Side-chain changes in a minibinder against CoA transferase subunit A

The target is CoA transferase subunit A, or possibly one domain of it. Its site combines exposed strand edges with a largely hydrophobic surface of helices and loops.

Target sequence: MYTMIQAGSMGVPFTSTLGYAGTDILERRPDDFKIIENPFDSQERTVVAKAMNPDVAIFHGLKGDRLGNVLVQKHGEELLLAQASRRVIVTVEEIVNSVDFEDSDGWFIPAIHVSAVVHAPLGAHPTGVPGLYDADEDRINEYVKASGTDESFGKYLNRYVFEVGSHQQYLELVGLRPELEAVAR

Starting binder, 63 residues: MKFYENESIKDVYKEQLEENGFTEEQVIEFFSRLFHFSFFFGSSAFALEKEKGKDSFRIYFFS

A model of the two together, with the target as the first chain:
Amino acid sequence: MYTMIQAGSMGVPFTSTLGYAGTDILERRPDDFKIIENPFDSQERTVVAKAMNPDVAIFHGLKGDRLGNVLVQKHGEELLLAQASRRVIVTVEEIVNSVDFEDSDGWFIPAIHVSAVVHAPLGAHPTGVPGLYDADEDRINEYVKASGTDESFGKYLNRYVFEVGSHQQYLELVGLRPELEAVAR
Amino acid sequence: MKFYENESIKDVYKEQLEENGFTEEQVIEFFSRLFHFSFFFGSSAFALEKEKGKDSFRIYFFS
Repeated sequence: MYTMIQAGSMGVPFTSTLGYAGTDILERRPDDFKIIENPFDSQERTVVAKAMNPDVAIFHGLKGDRLGNVLVQKHGEELLLAQASRRVIVTVEEIVNSVDFEDSDGWFIPAIHVSAVVHAPLGAHPTGVPGLYDADEDRINEYVKASGTDESFGKYLNRYVFEVGSHQQYLELVGLRPELEAVAR
Repeated sequence: MKFYENESIKDVYKEQLEENGFTEEQVIEFFSRLFHFSFFFGSSAFALEKEKGKDSFRIYFFS
């Protein structure tokens, strides 16, 4: 998947992947990977990976500004996703006047790649954000229990997703207060 | 570029997806599949890709 999104970020239709050690990838994903003959050396064959250009990418970041610049956690694939995707929606913990491109707390994604910035404190809930807050195991366990049947899962989605009218209402429903929780953690 | 402060996250996703050619039924399916995959795989980044000539789409998860 990394090589496919990397090709998409560069705007090429496919790229060679000389680092694929697993020979069964061609068998498991034949629509995404193929072997071709090297056009510059007929005695060499190479694996090629099809480019991925998603219609929409969605991820959660640390900071955003009103111009559309964002700061995300380091070491993820968010920048490649932003470069490869047609639309990019970023939820962020904090809105600031101007995201500092030299901020060492994360990685900068320029506004040119961003389609929407959404202020969503605790927005990764019920999962966590490293260094800010832990996963909410009680709410994750409630999801797991509810997912056991279509009926119980439908009720879960109605309660926590479809009937929720604001992010603040969601946080109150799950027992969180964003300013107190964000500061305390 | 749009900026949202007091909206529910689901309403923002719905608006953005519908503006990019996803139907209301596909948005509902996205929410159903997102929760199943997000909690099971622990992913924090997602990509959606429409299947050409079909009423379906793929979700890719990134960590």

All structures and outcomes here come from computed predictions of the interface, not from measured affinities.

At the start, the binder's first strand pairs with target S115, V117 and H119, and its second with target D55, V56 and I58. Its first helix lies across target I89, V118 and V161, and its second reaches target Y143 and F153. Each round changes the binder and is compared with the current lead, initially the starting design.

Round 1. F39->I leaves the ranking about the same. In the second helix, the phenylalanine rests against target P126 and Y143, whereas the shorter isoleucine makes no steady contact. This ring appears dispensable, but the change is not kept.

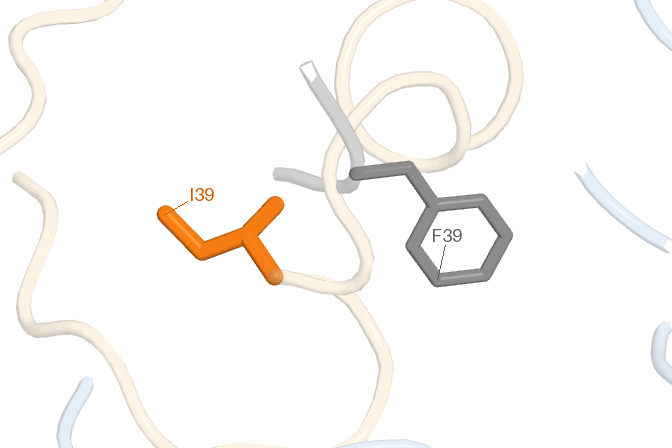
F39->I, with the old binder laid onto the new pose, the old side chain gray and the new one orange; target residues, blue in close-ups, are too distant to be drawn here. Throughout, dashed lines are the polar contacts of just the one model drawn; the text goes by what most predictions agree on, which may be fewer bonds.

Round 2. K2->Y with I9->F has no clear effect on predicted binding. Y2 preserves the first strand's backbone hydrogen bonds and adds contact with target A116. In the first helix, F9 extends beyond target A120 to T91, G123 and H167, while binder Y13 loses target T91. The larger rings fit without evident benefit, and neither is adopted.

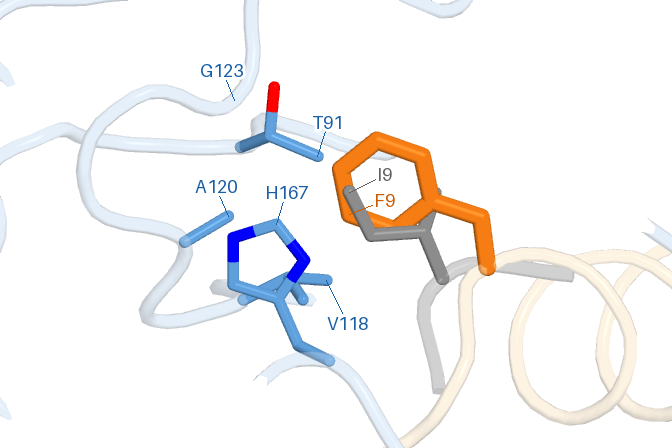
I9->F beside target T91, V118, A120, G123 and H167.

Round 3. F3->E with F22->N ranks far worse, and the variant cannot be placed reliably on the target. In the current lead, F3 of the first strand lies against target D65, R66, I95 and V117, and loop residue F22 against target D55. A carboxylate would plausibly suit neither the aliphatic residues nor acidic D65, but the loss of either ring could be responsible. Both phenylalanines stay.

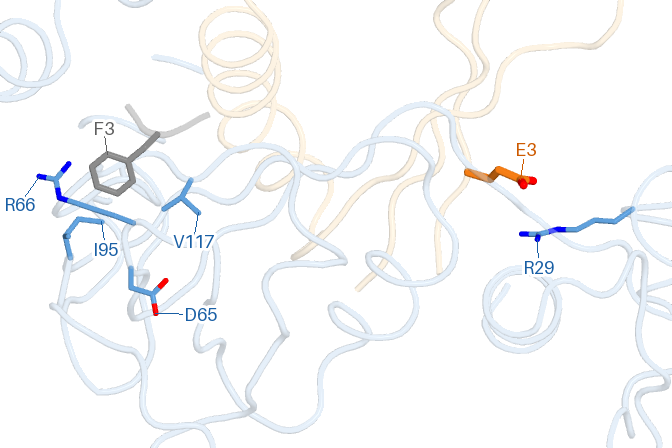
F3->E, with the variant laid onto the earlier design's pose, near target R29, D65, R66, I95 and V117.

Round 4. With F3->Y and Y60->V, the modelled interface is about as good as before. Y3 loses target D65 but still covers R66, I95 and V117, consistent with a preference for a ring here. In the third strand, the smaller V60 reaches target M1 and M52 just as tyrosine does. The current lead is unchanged.

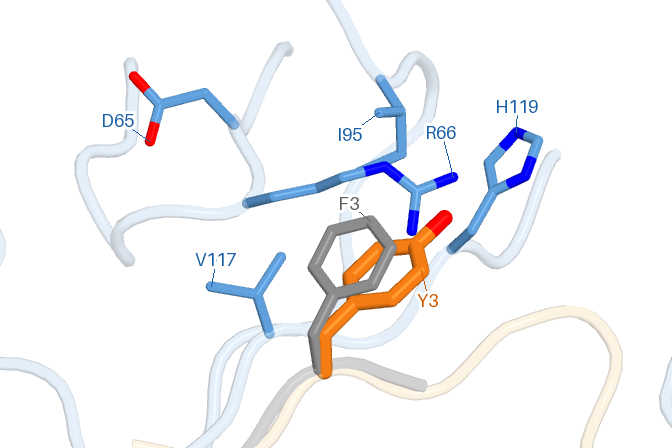
F3->Y among target D65, R66, I95, V117 and H119.

Round 5. K2->E with S32->V ranks about level with the current lead. Position 2 bonds to target S115 and V117 through its backbone, which probably explains why charge reversal is tolerated. In the second helix, serine and valine alike only graze target F153 and L157. Neither change is retained.

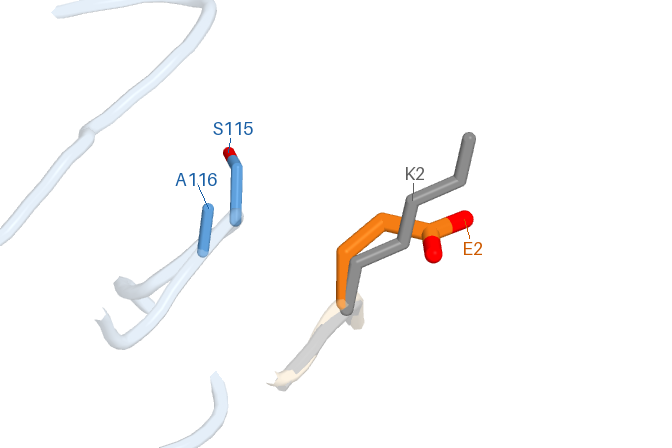
K2->E next to target S115 and A116.

Round 6. K10->Y is predicted to improve binding. In the first helix, lysine lies against target V161 and F162 and hydrogen-bonds to the V164 backbone. Tyrosine gives up that bond but keeps the packing, and its ring may cover this hydrophobic patch better than a flexible, charged chain. Elsewhere, binder N6 gains hydrogen bonds to target H167 and Q168, and binder I28 replaces F31 against target F162. This variant becomes the current lead.

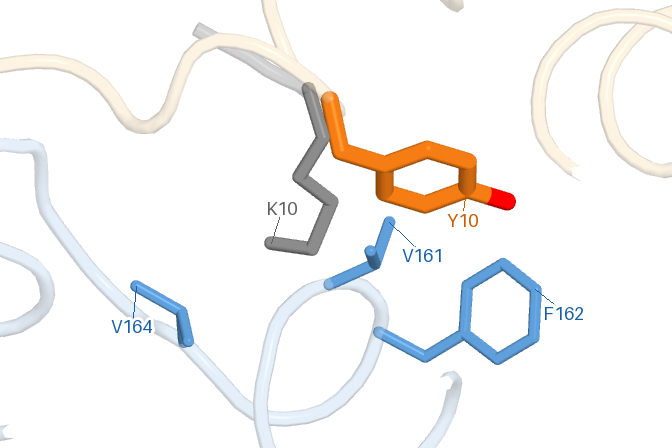
K10->Y beside target V161, F162 and V164.

Round 7. With N6->L and S8->Y, the modelled interface deteriorates. Both positions lie in the loop before the first helix. L6 exchanges bonds to target H167 and Q168 for contacts with H119 and P121. Y8 keeps target V164 and S166, reaches V161 and Y170, and bonds to the Y160 backbone. Meanwhile, binder E7 loses its bond to target H167, and binder Y10 loses target F162. The added bulk may displace the loop, and the pair is discarded.

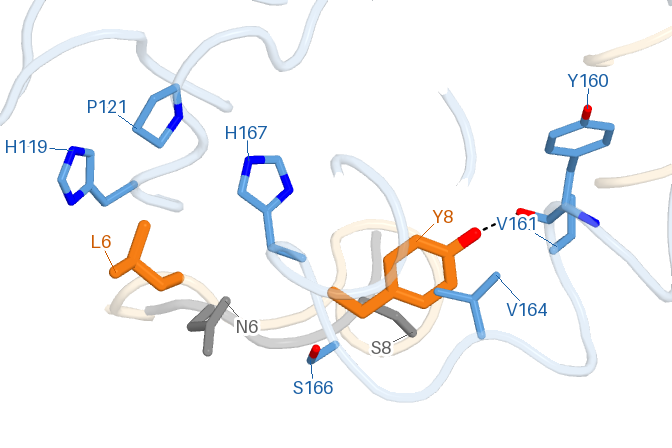
S8->Y and N6->L with target H119, P121, Y160, V161, V164, S166 and H167.

Round 8. I28->L makes no appreciable difference to the ranking. Both side chains reach from the second helix to target F162, so the position of the branch seems unimportant. I28 remains.

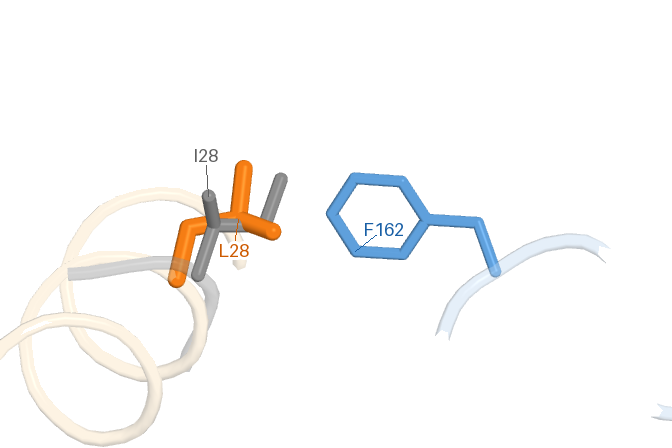
I28->L next to target F162.

Round 9. L48->Y with F62->Y is predicted to impair binding greatly. Y48 keeps the second strand's backbone bonds to target D55 and V56. In the third strand, Y62 still meets target E77 and L81 but loses M1. Crowding at 48 or a poorly accommodated hydroxyl at 62 is conceivable, though the contacts do not explain so large a drop. Neither change is carried forward.

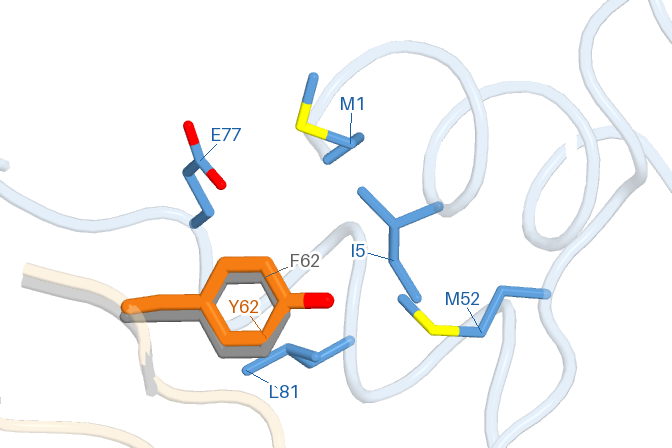
F62->Y among target M1, I5, M52, E77 and L81.

Round 10. I28->K with S32->V leaves predicted binding essentially unchanged. K28 still meets target F162, presumably through its methylene groups, and V32 touches target F153 as serine does in the current lead. These second-helix positions appear permissive, and the current lead stands.

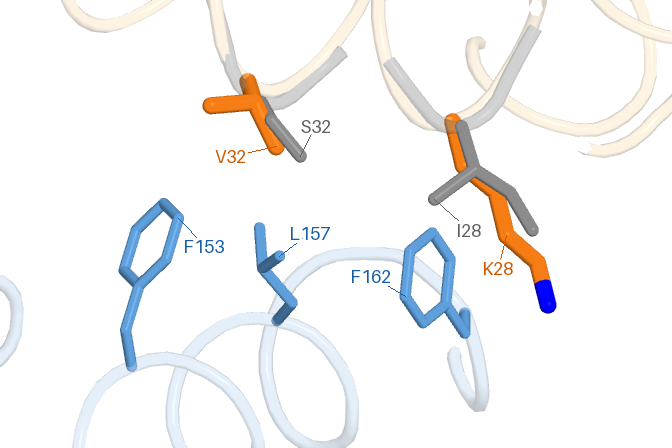
S32->V and I28->K with target F153, L157 and F162.

Round 11. E7->P with F62->E ranks worse. In the loop, P7 retains the backbone bond to target H167 and adds contact with V118, although binder N6 loses its own bond to that histidine. E62 gives up target L81 and places a negative charge near target E77. Repulsion and lost hydrophobic cover are plausible causes, but the proline may also contribute. Both changes are dropped.

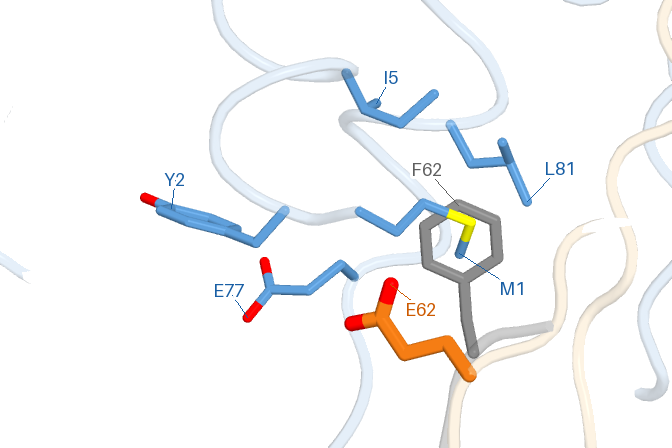
F62->E near target M1, Y2, I5, E77 and L81.

Round 12. The modelled interface deteriorates sharply with Y10->S and L17->V. S10 touches target V161 and bonds to its backbone but does not reach F162. Further along the first helix, V17 only skims target V56, against which leucine sits. Shortening both side chains probably leaves hydrophobic surface uncovered, in unknown shares. Y10 and L17 stay.

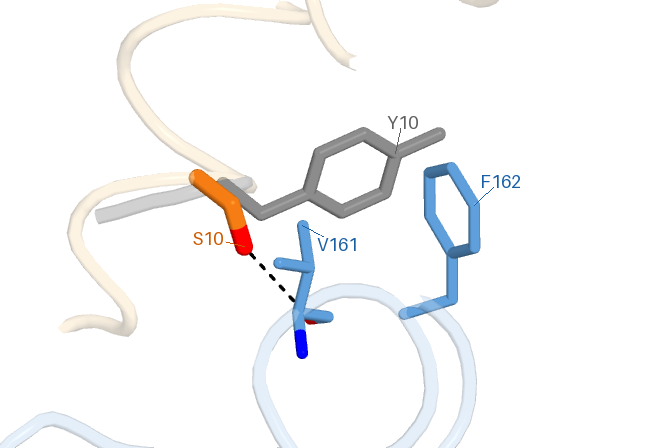
Y10->S beside target V161 and F162.

Round 13. N6->D ranks about the same. Similar in size to asparagine, aspartate still hydrogen-bonds to the backbone of target H167 and Q168, which may be why this loop accepts the charge. N6 is retained.

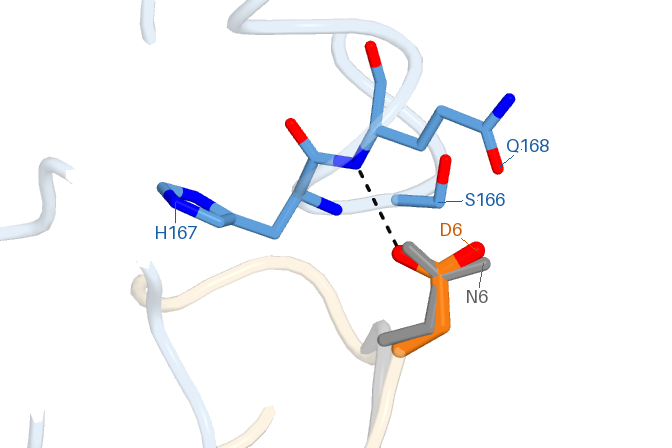
N6->D near target S166, H167 and Q168.

Round 14. Q16->K is predicted neither to improve nor to impair binding appreciably. Lysine lies against target I89 from the first helix, as glutamine does, and brings no new polar partner. The current lead keeps Q16.

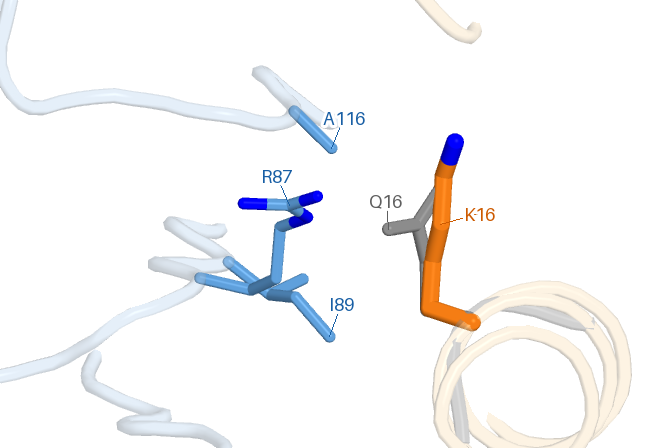
Q16->K with target R87, I89 and A116.

Round 15. K2->Y, now on its own, leaves the ranking about where it is. The ring again adds contact with target A116 while the backbone bonds to S115 and V117 persist. Strand pairing appears to matter more here than the side chain, and K2 remains.

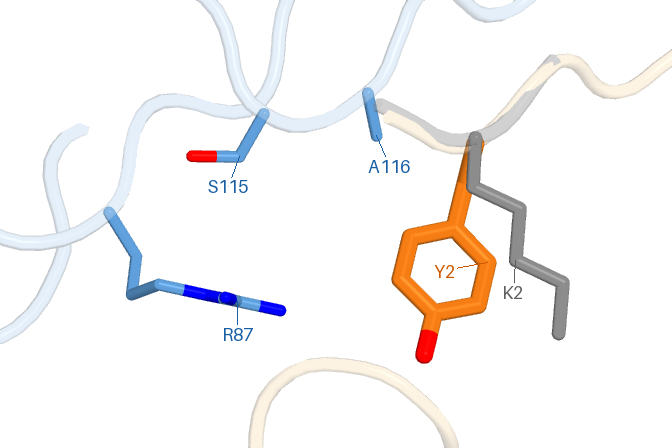
K2->Y near target R87, S115 and A116.

Round 16. With Y4->I and Q16->E, the modelled interface improves. I4, a branched residue well suited to a strand, keeps the backbone bonds to target V117 and H119 and the packing on V118. It gives up target A116, which binder K2 now touches. E16 stays against target I89 and forms a salt bridge with R87 that neither glutamine nor lysine provides. Binder N6 loses its hydrogen bonds, and binder Y10 loses target F162. The salt bridge is a plausible source of the gain, but neither change is tested alone. Both enter the current lead.

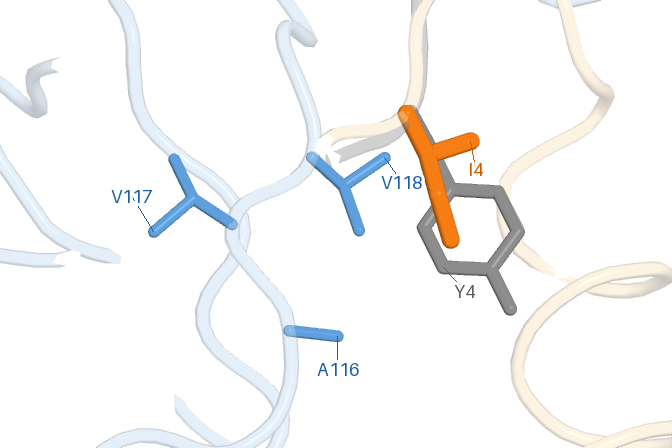
Y4->I beside target A116, V117 and V118.

Round 17. S38->K with A47->R ranks far worse. In the second helix, serine hardly reaches target T127, whereas K38 lies against it and bonds to the target A124 backbone. In the second strand, alanine touches only target P54, while R47 also extends among M1, I5, M52 and L81. Burying a charge in this nonpolar pocket is probably costly, although an effect of K38 cannot be excluded. The pair is set aside.

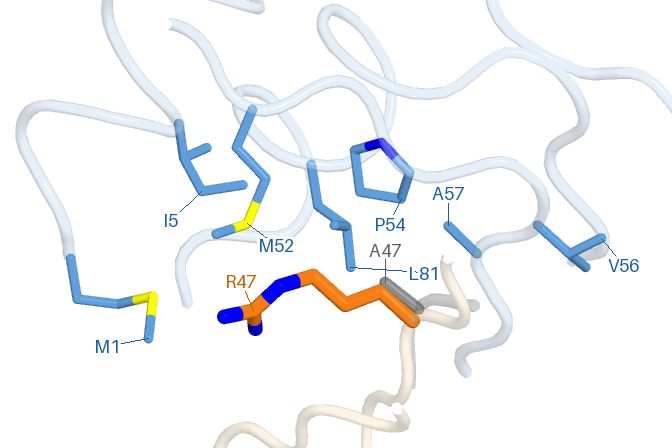
A47->R among target M1, I5, M52, P54, V56, A57 and L81.

Round 18. I4->Y with L48->I is predicted to impair binding. The restored tyrosine regains target A116, while binder K2 loses it and binder I9 loses target T91 and A120. I48 keeps the backbone bonds to target D55 and V56 and adds packing on V56. The result could reflect a preference for I4, for L48 or for both, and the current lead is retained.

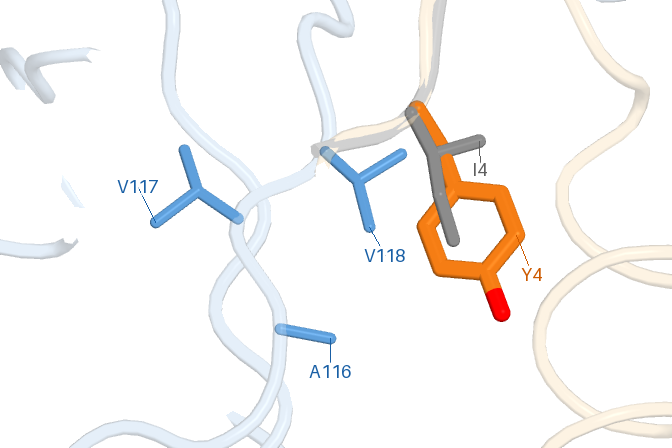
I4->Y beside target A116, V117 and V118.

The best design overall is that of round 16, carrying Y4->I, K10->Y and Q16->E. It ranks far better than the starting binder, and its interface is predicted with confidence.

Final binder: MKFIENESIYDVYKEELEENGFTEEQVIEFFSRLFHFSFFFGSSAFALEKEKGKDSFRIYFFS

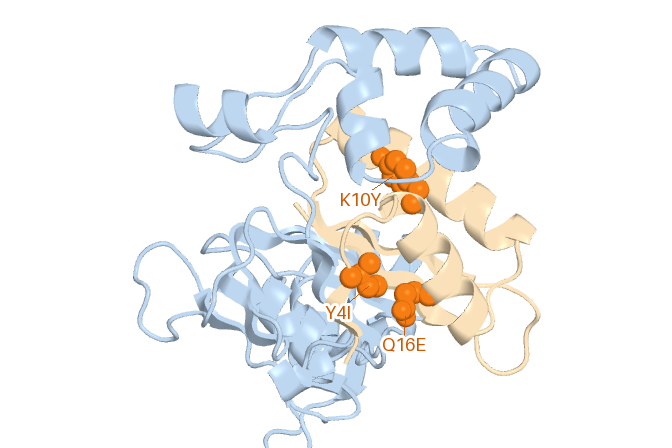
The whole final complex, with the target pale blue, the binder pale orange and the side chains that differ from the start shown as orange spheres.

Against this target, the predictions favor a binder that pairs with both strand edges, through positions 2 and 4 at target S115, V117 and H119, and positions 46 and 48 at target D55, V56 and I58. Between these anchors they favor hydrophobic cover, most directly tyrosine at 10 against target V161. Isoleucine at 4 and glutamate at 16, opposite target R87, are favored as a pair. Binder Y13 on target I58 and I89, and binder F35 among target Y143, F153 and L157, also carry the modelled interface but are never varied.

Evidence from paired changes further supports an aromatic residue at 3, leucine at 17 and 48, phenylalanine at 22 and 62, and a small residue at 47. Positions 2, 28, 32, 39 and 60 tolerate the alternatives tried. With the same caution about paired changes, the predictions argue against acids at 3 or 62, a long charged chain at 47, added bulk at 6 and 8, and shorter side chains at 10 and 17. Extra contacts alone do not ensure a better ranking.